Target, a metal-sulfur cluster assembly factor from Pallidibacillus: MTIEDKIYEELKFVFDPEFGVSIVDLGYIYQLHVDEQYNVKITMTCISESVQIQDWLKSGVEFAVASVDGIKSVTVELVSEPKWNPSMMKKSIKNELIGIKEK

Starting nanobody (VHH): QVQLQESGGGLVQPGGSLRLSCAASGRISSRYQSSWFRQAPGKEREFVAVAQARGHNTFYADSVQGRFTVSRDDAKNTVYLQMNSLKPEDTAVYYCAITQLDDSDSTRRYWGQGTQVTVSA

The two are predicted to dock like this:
Amino acid sequence: MTIEDKIYEELKFVFDPEFGVSIVDLGYIYQLHVDEQYNVKITMTCISESVQIQDWLKSGVEFAVASVDGIKSVTVELVSEPKWNPSMMKKSIKNELIGIKEK
Amino acid sequence: QVQLQESGGGLVQPGGSLRLSCAASGRISSRYQSSWFRQAPGKEREFVAVAQARGHNTFYADSVQGRFTVSRDDAKNTVYLQMNSLKPEDTAVYYCAITQLDDSDSTRRYWGQGTQVTVSA
Repeated sequence: MTIEDKIYEELKFVFDPEFGVSIVDLGYIYQLHVDEQYNVKITMTCISESVQIQDWLKSGVEFAVASVDGIKSVTVELVSEPKWNPSMMKKSIKNELIGIKEK
Repeated sequence: QVQLQESGGGLVQPGGSLRLSCAASGRISSRYQSSWFRQAPGKEREFVAVAQARGHNTFYADSVQGRFTVSRDDAKNTVYLQMNSLKPEDTAVYYCAITQLDDSDSTRRYWGQGTQVTVSA
């Protein structure tokens, strides 16, 4: 597994507080870059316009990435472009959001 | 596969306290998110509180900030909502939810059946 793969595995456990869905499944992670010194830069978005929720999610992402062995630093940038839209979600999550109950 | 049972609700005077419990059974990941929602009669279900599995990250709705606290006891697979300084507007059915990844790395959210909290003089 690459270091990027390990980072994505940790990010799967960061859940949006309003939808209760992994931010990876929601399509919140736009870019992930790891340099040769293991400094990580993440570009992400968030559906909520609440600064408090945005800050809370950034902190969750920073903590998750920092938990991967060998990471030196983590920088997370919240962006509004490209604007998030439902097509960015994993297909199974769209079904859950429209009220189809999974068992 | 996962079942949640809330308890601890009841009738309480304004200004009082209640502690809700949410006992989880079945296959529970160590890395779940726990959350609480509530629904008053004739209103939509609304978010109350959430805790991520790691980092002790918590977030509360503005209406309960400073009065409600989430916690958990991993040995008992139980999540708690401590509710202090209760107001009549806190009257609702309270639902516990747990979010985790299943064996296919897909998000699954499980809901309890709810426990009634009534705050009245």

Both chains are numbered sequentially, without an antibody numbering scheme. The site comprises the target loop from V14 to S22 and the neighbouring helices, which carry E10, K12 and F13 on one and W56 and F63 on another. All three of the nanobody's CDR loops reach it. Every structure and binding effect described here is computed rather than measured, and may be mistaken. Each candidate is a mutation of the working design, the best so far, and is compared with it.

## Candidate 1: T58W

T58, in CDR2, hydrogen-bonds through its backbone to the target's W56. With T58W, affinity will probably stay about the same, and threonine is kept. The tryptophan only grazes W56, so its large ring appears to add little useful surface.

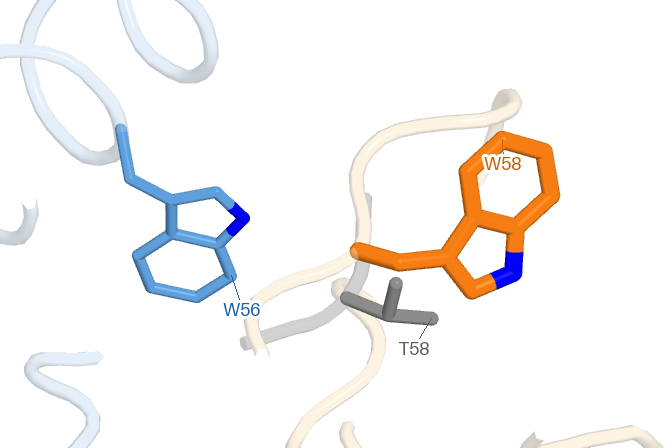
T58W beside target W56, with the old side chain in gray, the new one in orange and target residues in blue. Here and below, any dashes link polar atoms that lie close in one sampled model; some don't hold up in repeat predictions, and the text doesn't count them.

## Candidate 2: D105G

D105, in CDR3, forms a salt bridge with target K12 but lies near the similarly charged E9. The predicted effect of D105G is neutral, and the working design is unchanged. Glycine makes no lasting contact with the target, so losing the attraction and the repulsion together may roughly cancel.

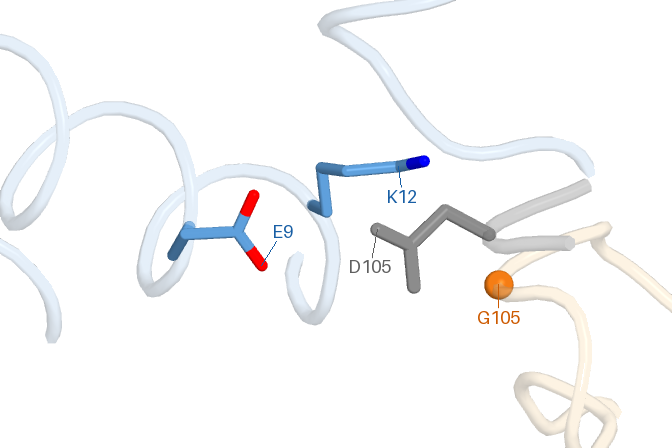
D105G with target E9 and K12.

## Candidate 3: Q33N

Q33, in CDR1, lies against target F15 and hydrogen-bonds to its backbone. The Q33N substitution is predicted to reduce affinity and is rejected. The model cannot place this nanobody on the target reliably. Asparagine offers the same amide on a shorter arm, which may not reach the backbone.

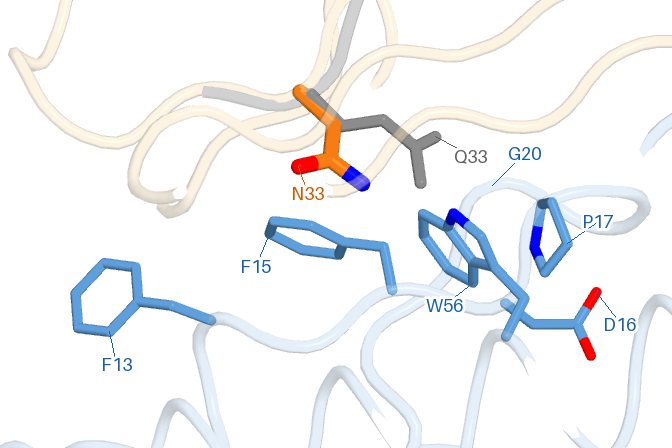
Q33N with target F15 and nearby F13, P17 and W56.

## Candidate 4: D105Y

Tyrosine now replaces the aspartate that sits by target E9 and K12. With D105Y, affinity is expected to change little, and aspartate stays. The ring rests against E9 and the salt bridge is gone. Since glycine fares similarly, this position seems to contribute little overall.

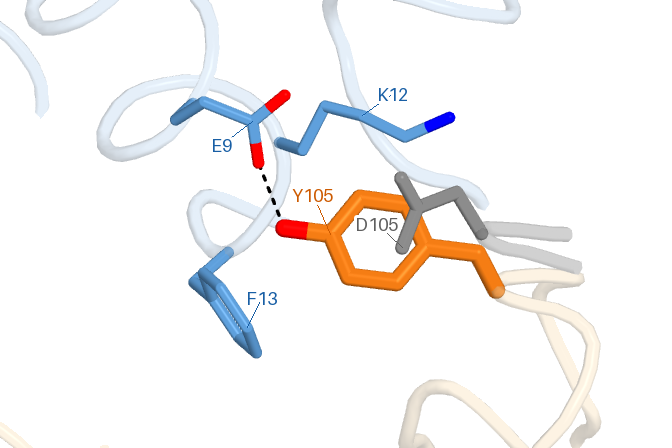
D105Y with target E9, K12 and F13.

## Candidate 5: R109Q

R109, in CDR3, lies against target G20. The modelled effect of R109Q is neutral, so arginine remains. Glutamine keeps the G20 contact, although the nanobody's Q33 loses its hydrogen bond to F15. A positive charge at 109 appears dispensable in this design.

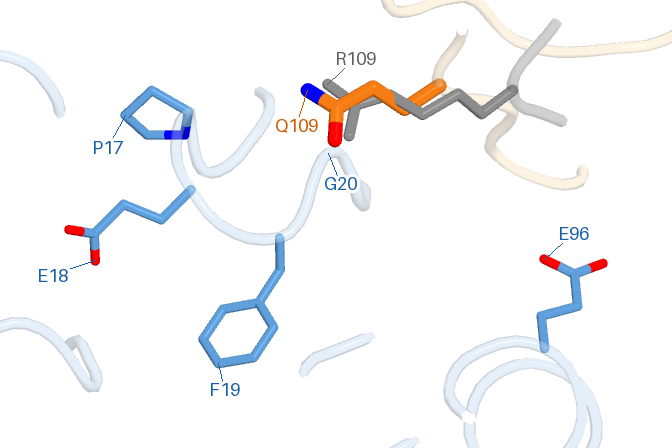
R109Q with the target loop from P17 to G20.

## Candidate 6: R54Y

R54, in CDR2, forms a salt bridge with target E10 and touches F63. The R54Y substitution is predicted to enhance affinity and enters the working design.

Tyrosine hydrogen-bonds to E10 and nestles against E10, F13, F63, A64 and S67. The nanobody's N57 also gains contact with F63 and a backbone hydrogen bond to W56. The ring probably fills this largely hydrophobic space between the helices better than arginine, while its hydroxyl still provides a partner for the glutamate.

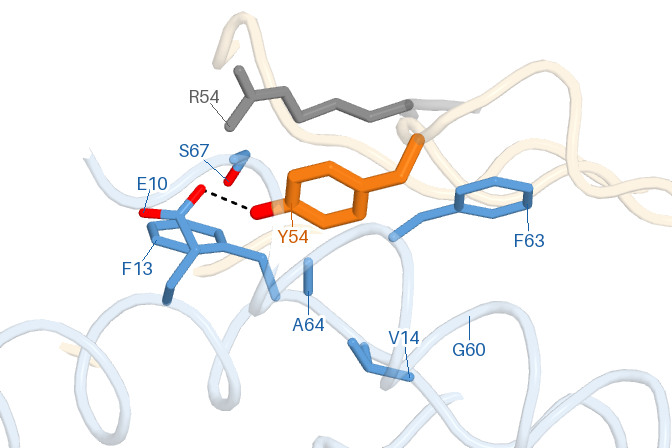
R54Y with target E10, F13, F63, A64 and S67.

## Candidate 7: Q33I

Isoleucine replaces the glutamine that contacts both the ring and the backbone of target F15. With Q33I, affinity will probably decrease, and glutamine is retained. Isoleucine still touches F15, but its side chain cannot hydrogen-bond. The nanobody's Q52 and N57 also lose hydrogen bonds, to F15 and W56 respectively. Hydrophobic contact alone seems insufficient here.

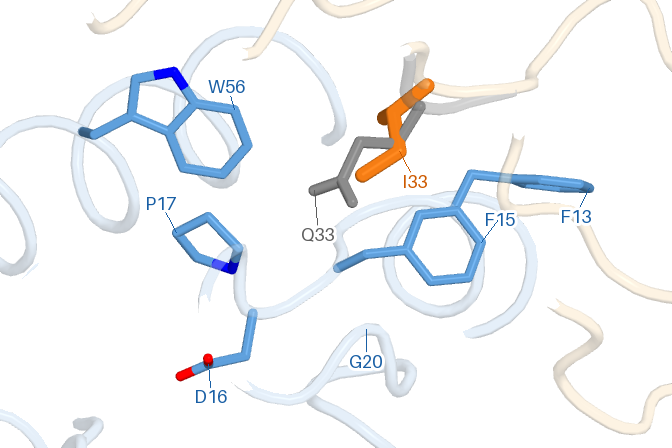
Q33I with target F15 and nearby F13, P17 and W56.

## Candidate 8: L101P

L101, in CDR3, lies across target K12, F13 and F15. The predicted effect of L101P is negative, and the mutation is dropped. Proline keeps F13 and F15 but no longer reaches K12. New hydrogen bonds, from the nanobody's D105 to K90 and T107 to D25, do not compensate. Proline probably covers less of the patch and may also constrain the loop.

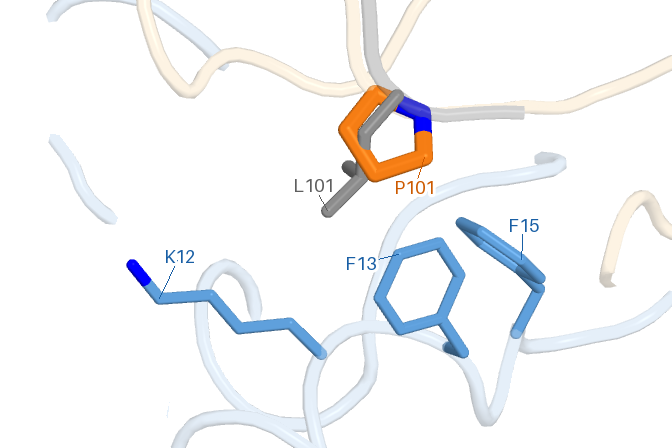
L101P with target K12, F13 and F15.

## Candidate 9: T107S

T107, in CDR3, touches target F15 and V21 and hydrogen-bonds to the backbone of S22. The T107S substitution is predicted to enhance affinity and is carried forward alongside Y54.

Serine preserves these contacts. Elsewhere, the nanobody's R109 gains a hydrogen bond to the backbone of P17, while N57 loses one to W56. Removing the methyl group may let CDR3 settle more comfortably, though the local contacts do not explain the gain.

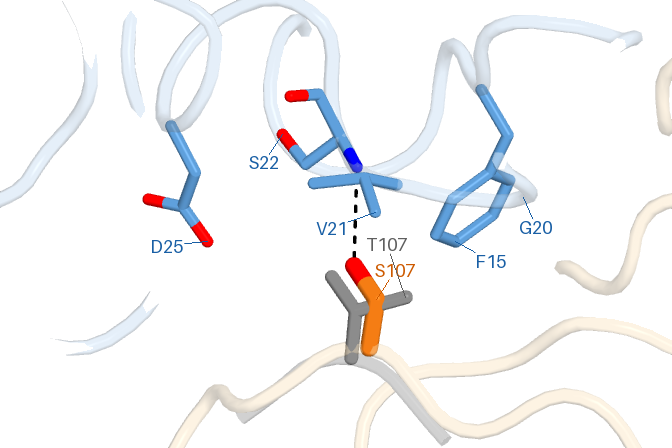
T107S with target F15, V21, S22 and D25.

## Candidate 10: L101N

Asparagine, similar in size but polar, replaces the leucine covering target K12, F13 and F15. With L101N, affinity is expected to fall, so leucine stays. Asparagine hydrogen-bonds to the K12 backbone and touches F15, but gives up F13. The new bond apparently cannot repay the loss of nonpolar contact.

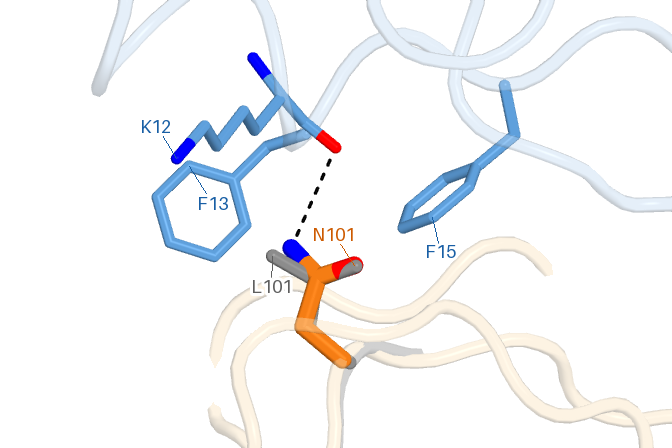
L101N with target K12, F13 and F15.

## Candidate 11: L101T

The same leucine, against target K12, F13 and F15, now becomes threonine. The computed effect of L101T is strongly negative, and it is rejected. Threonine merely brushes these residues, and a new salt bridge from the nanobody's D105 to K90 does not rescue it. Together with proline and asparagine, this suggests that the patch needs both the reach and the hydrophobicity of leucine.

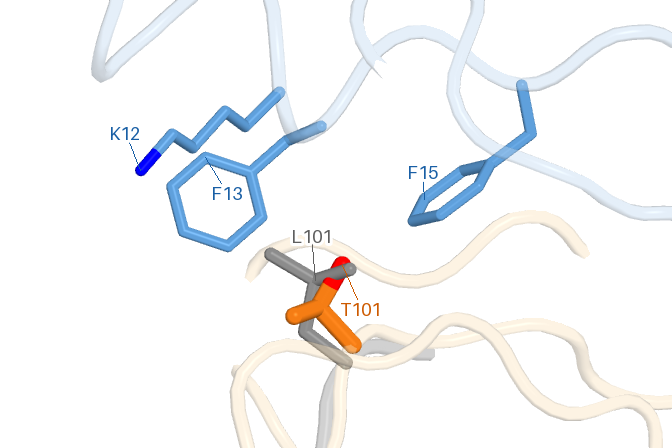
L101T with target K12, F13 and F15.

## Candidate 12: Q33W

Tryptophan replaces the glutamine bonded to the backbone of target F15. The Q33W substitution is predicted to reduce affinity sharply and is discarded.

The indole touches F13, V14, F15 and W56, and hydrogen-bonds to the backbone of F13 instead. Meanwhile, the nanobody's Q52 loses its bond to F15, and Y54 its bonds to E10. The bulky ring probably displaces CDR2, so more contact at one position can mean a poorer fit overall. Like asparagine and isoleucine, tryptophan does not reproduce glutamine's bond to F15.

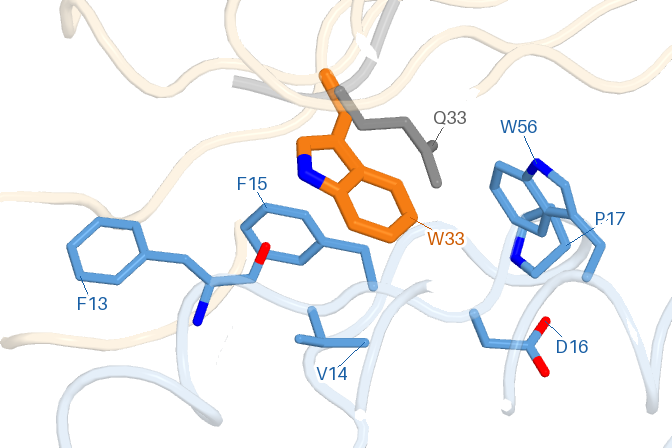
Q33W with target F13, V14, F15 and W56.

## Candidate 13: Q52D

The nanobody's Q52, in CDR2, hydrogen-bonds to the backbone of target F15 and lies against W56. With Q52D, affinity will probably increase, and the mutation joins Y54 and S107 in the working design.

Aspartate keeps the W56 contact without the hydrogen bond. The nanobody's V50 gains contact with P17 and its H56 with F63, while N57 loses its bonds to W56 and its contact with F63. The shorter side chain may allow CDR2 to reseat, but these mixed changes offer no clear explanation.

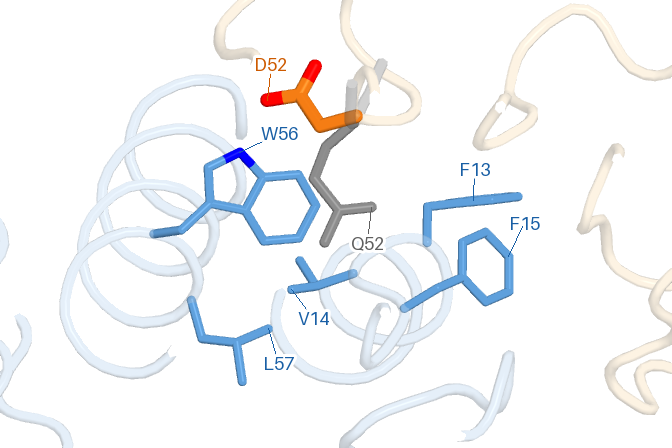
Q52D with target F13, V14, F15, W56 and L57.

## Candidate 14: Y54R

The nanobody's Y54 hydrogen-bonds to the side chain and backbone of target E10, and also touches F13, F63 and A64. The predicted effect of the reversion Y54R is negative, so tyrosine is kept. Arginine restores the E10 salt bridge and keeps F63, but leaves F13 and A64. Even with S107 and D52 present, broad aromatic packing seems to be worth more than the charge pair.

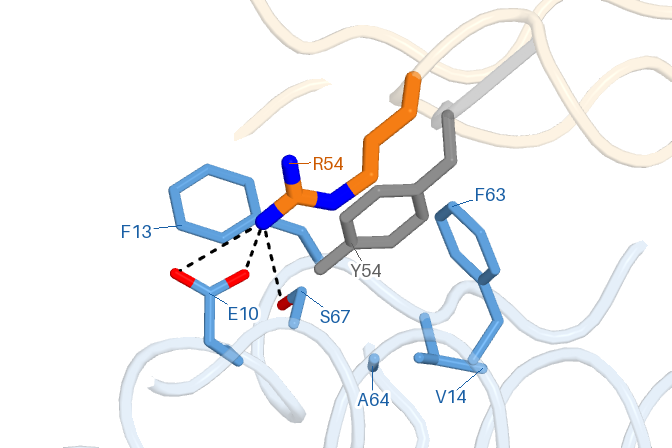
Y54R with target E10, F13, F63 and A64.

## Candidate 15: H56G

The nanobody's H56, in CDR2, hydrogen-bonds to target S59 and rests against F63. The H56G substitution is expected to reduce affinity and is not adopted. Glycine has no persistent target contact, and Y54 loses its packing against E10, although N57 regains hydrogen bonds to target W56. Histidine probably helps by pairing a polar bond with ring contact, and glycine may also loosen the loop.

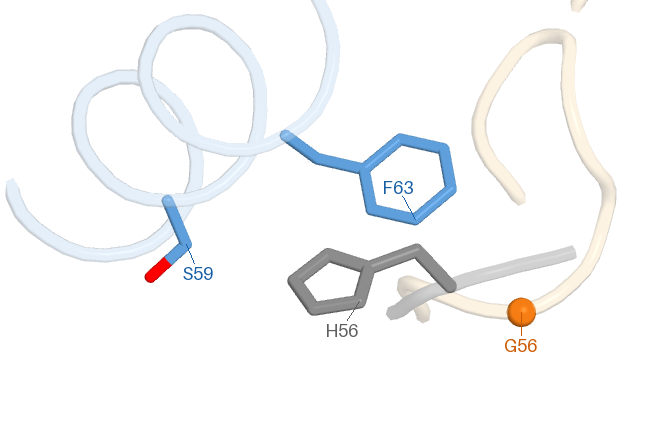
H56G with target S59 and F63.

## Candidate 16: R109F

In the working design, R109 hydrogen-bonds to the backbone of target P17. With R109F, affinity will probably decrease, and arginine is retained. Phenylalanine lies against G20 but cannot supply that bond, and the nanobody's Q33 loses its bond to F15. Glutamine also cost the Q33 bond yet was tolerated in an earlier design, so the penalty may instead reflect the lost P17 bond or a rigid, nonpolar ring beside an acidic loop.

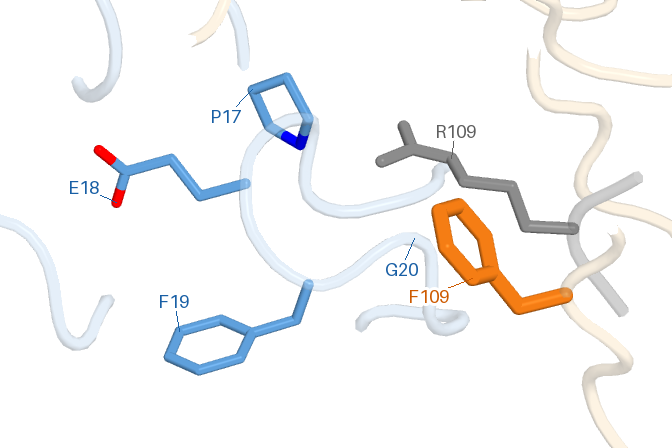
R109F with target P17, E18, F19 and G20.

## The resulting design

The best design overall carries Q52D/R54Y/T107S. It is predicted to bind far better than the starting nanobody, and its interface is modelled with confidence.

Final sequence: QVQLQESGGGLVQPGGSLRLSCAASGRISSRYQSSWFRQAPGKEREFVAVADAYGHNTFYADSVQGRFTVSRDDAKNTVYLQMNSLKPEDTAVYYCAITQLDDSDSSRRYWGQGTQVTVSA

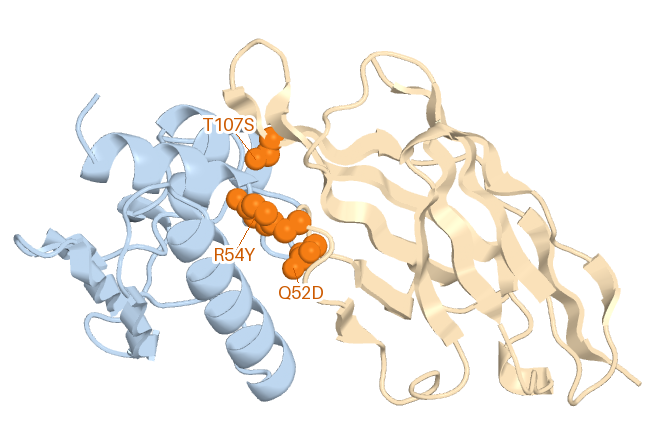
The final complex, with the target in pale blue, the nanobody in pale orange and the side chains that differ from the start as orange spheres.

The predictions favor a binder that covers the target's aromatic residues F13, F15, W56 and F63 while hydrogen-bonding to nearby backbone. On the nanobody, this means glutamine at 33 to reach the F15 backbone, leucine at 101 across K12, F13 and F15, and tyrosine at 54 between the helices, bonded to E10. Histidine at 56 suits target S59 and F63. The smaller aspartate at 52 and serine at 107 are preferred, for less certain reasons, and 109 appears to suit a long polar side chain. The nanobody's R31, V50, F59 and T99 also contact the target but remain untested, while 58 and 105 tolerate the changes tried.

The predictions argue against a shorter, purely hydrophobic or bulky residue at 33, a shorter or polar one at 101, glycine at 56 and phenylalanine at 109. They also disfavor giving up aromatic packing at 54 for a salt bridge.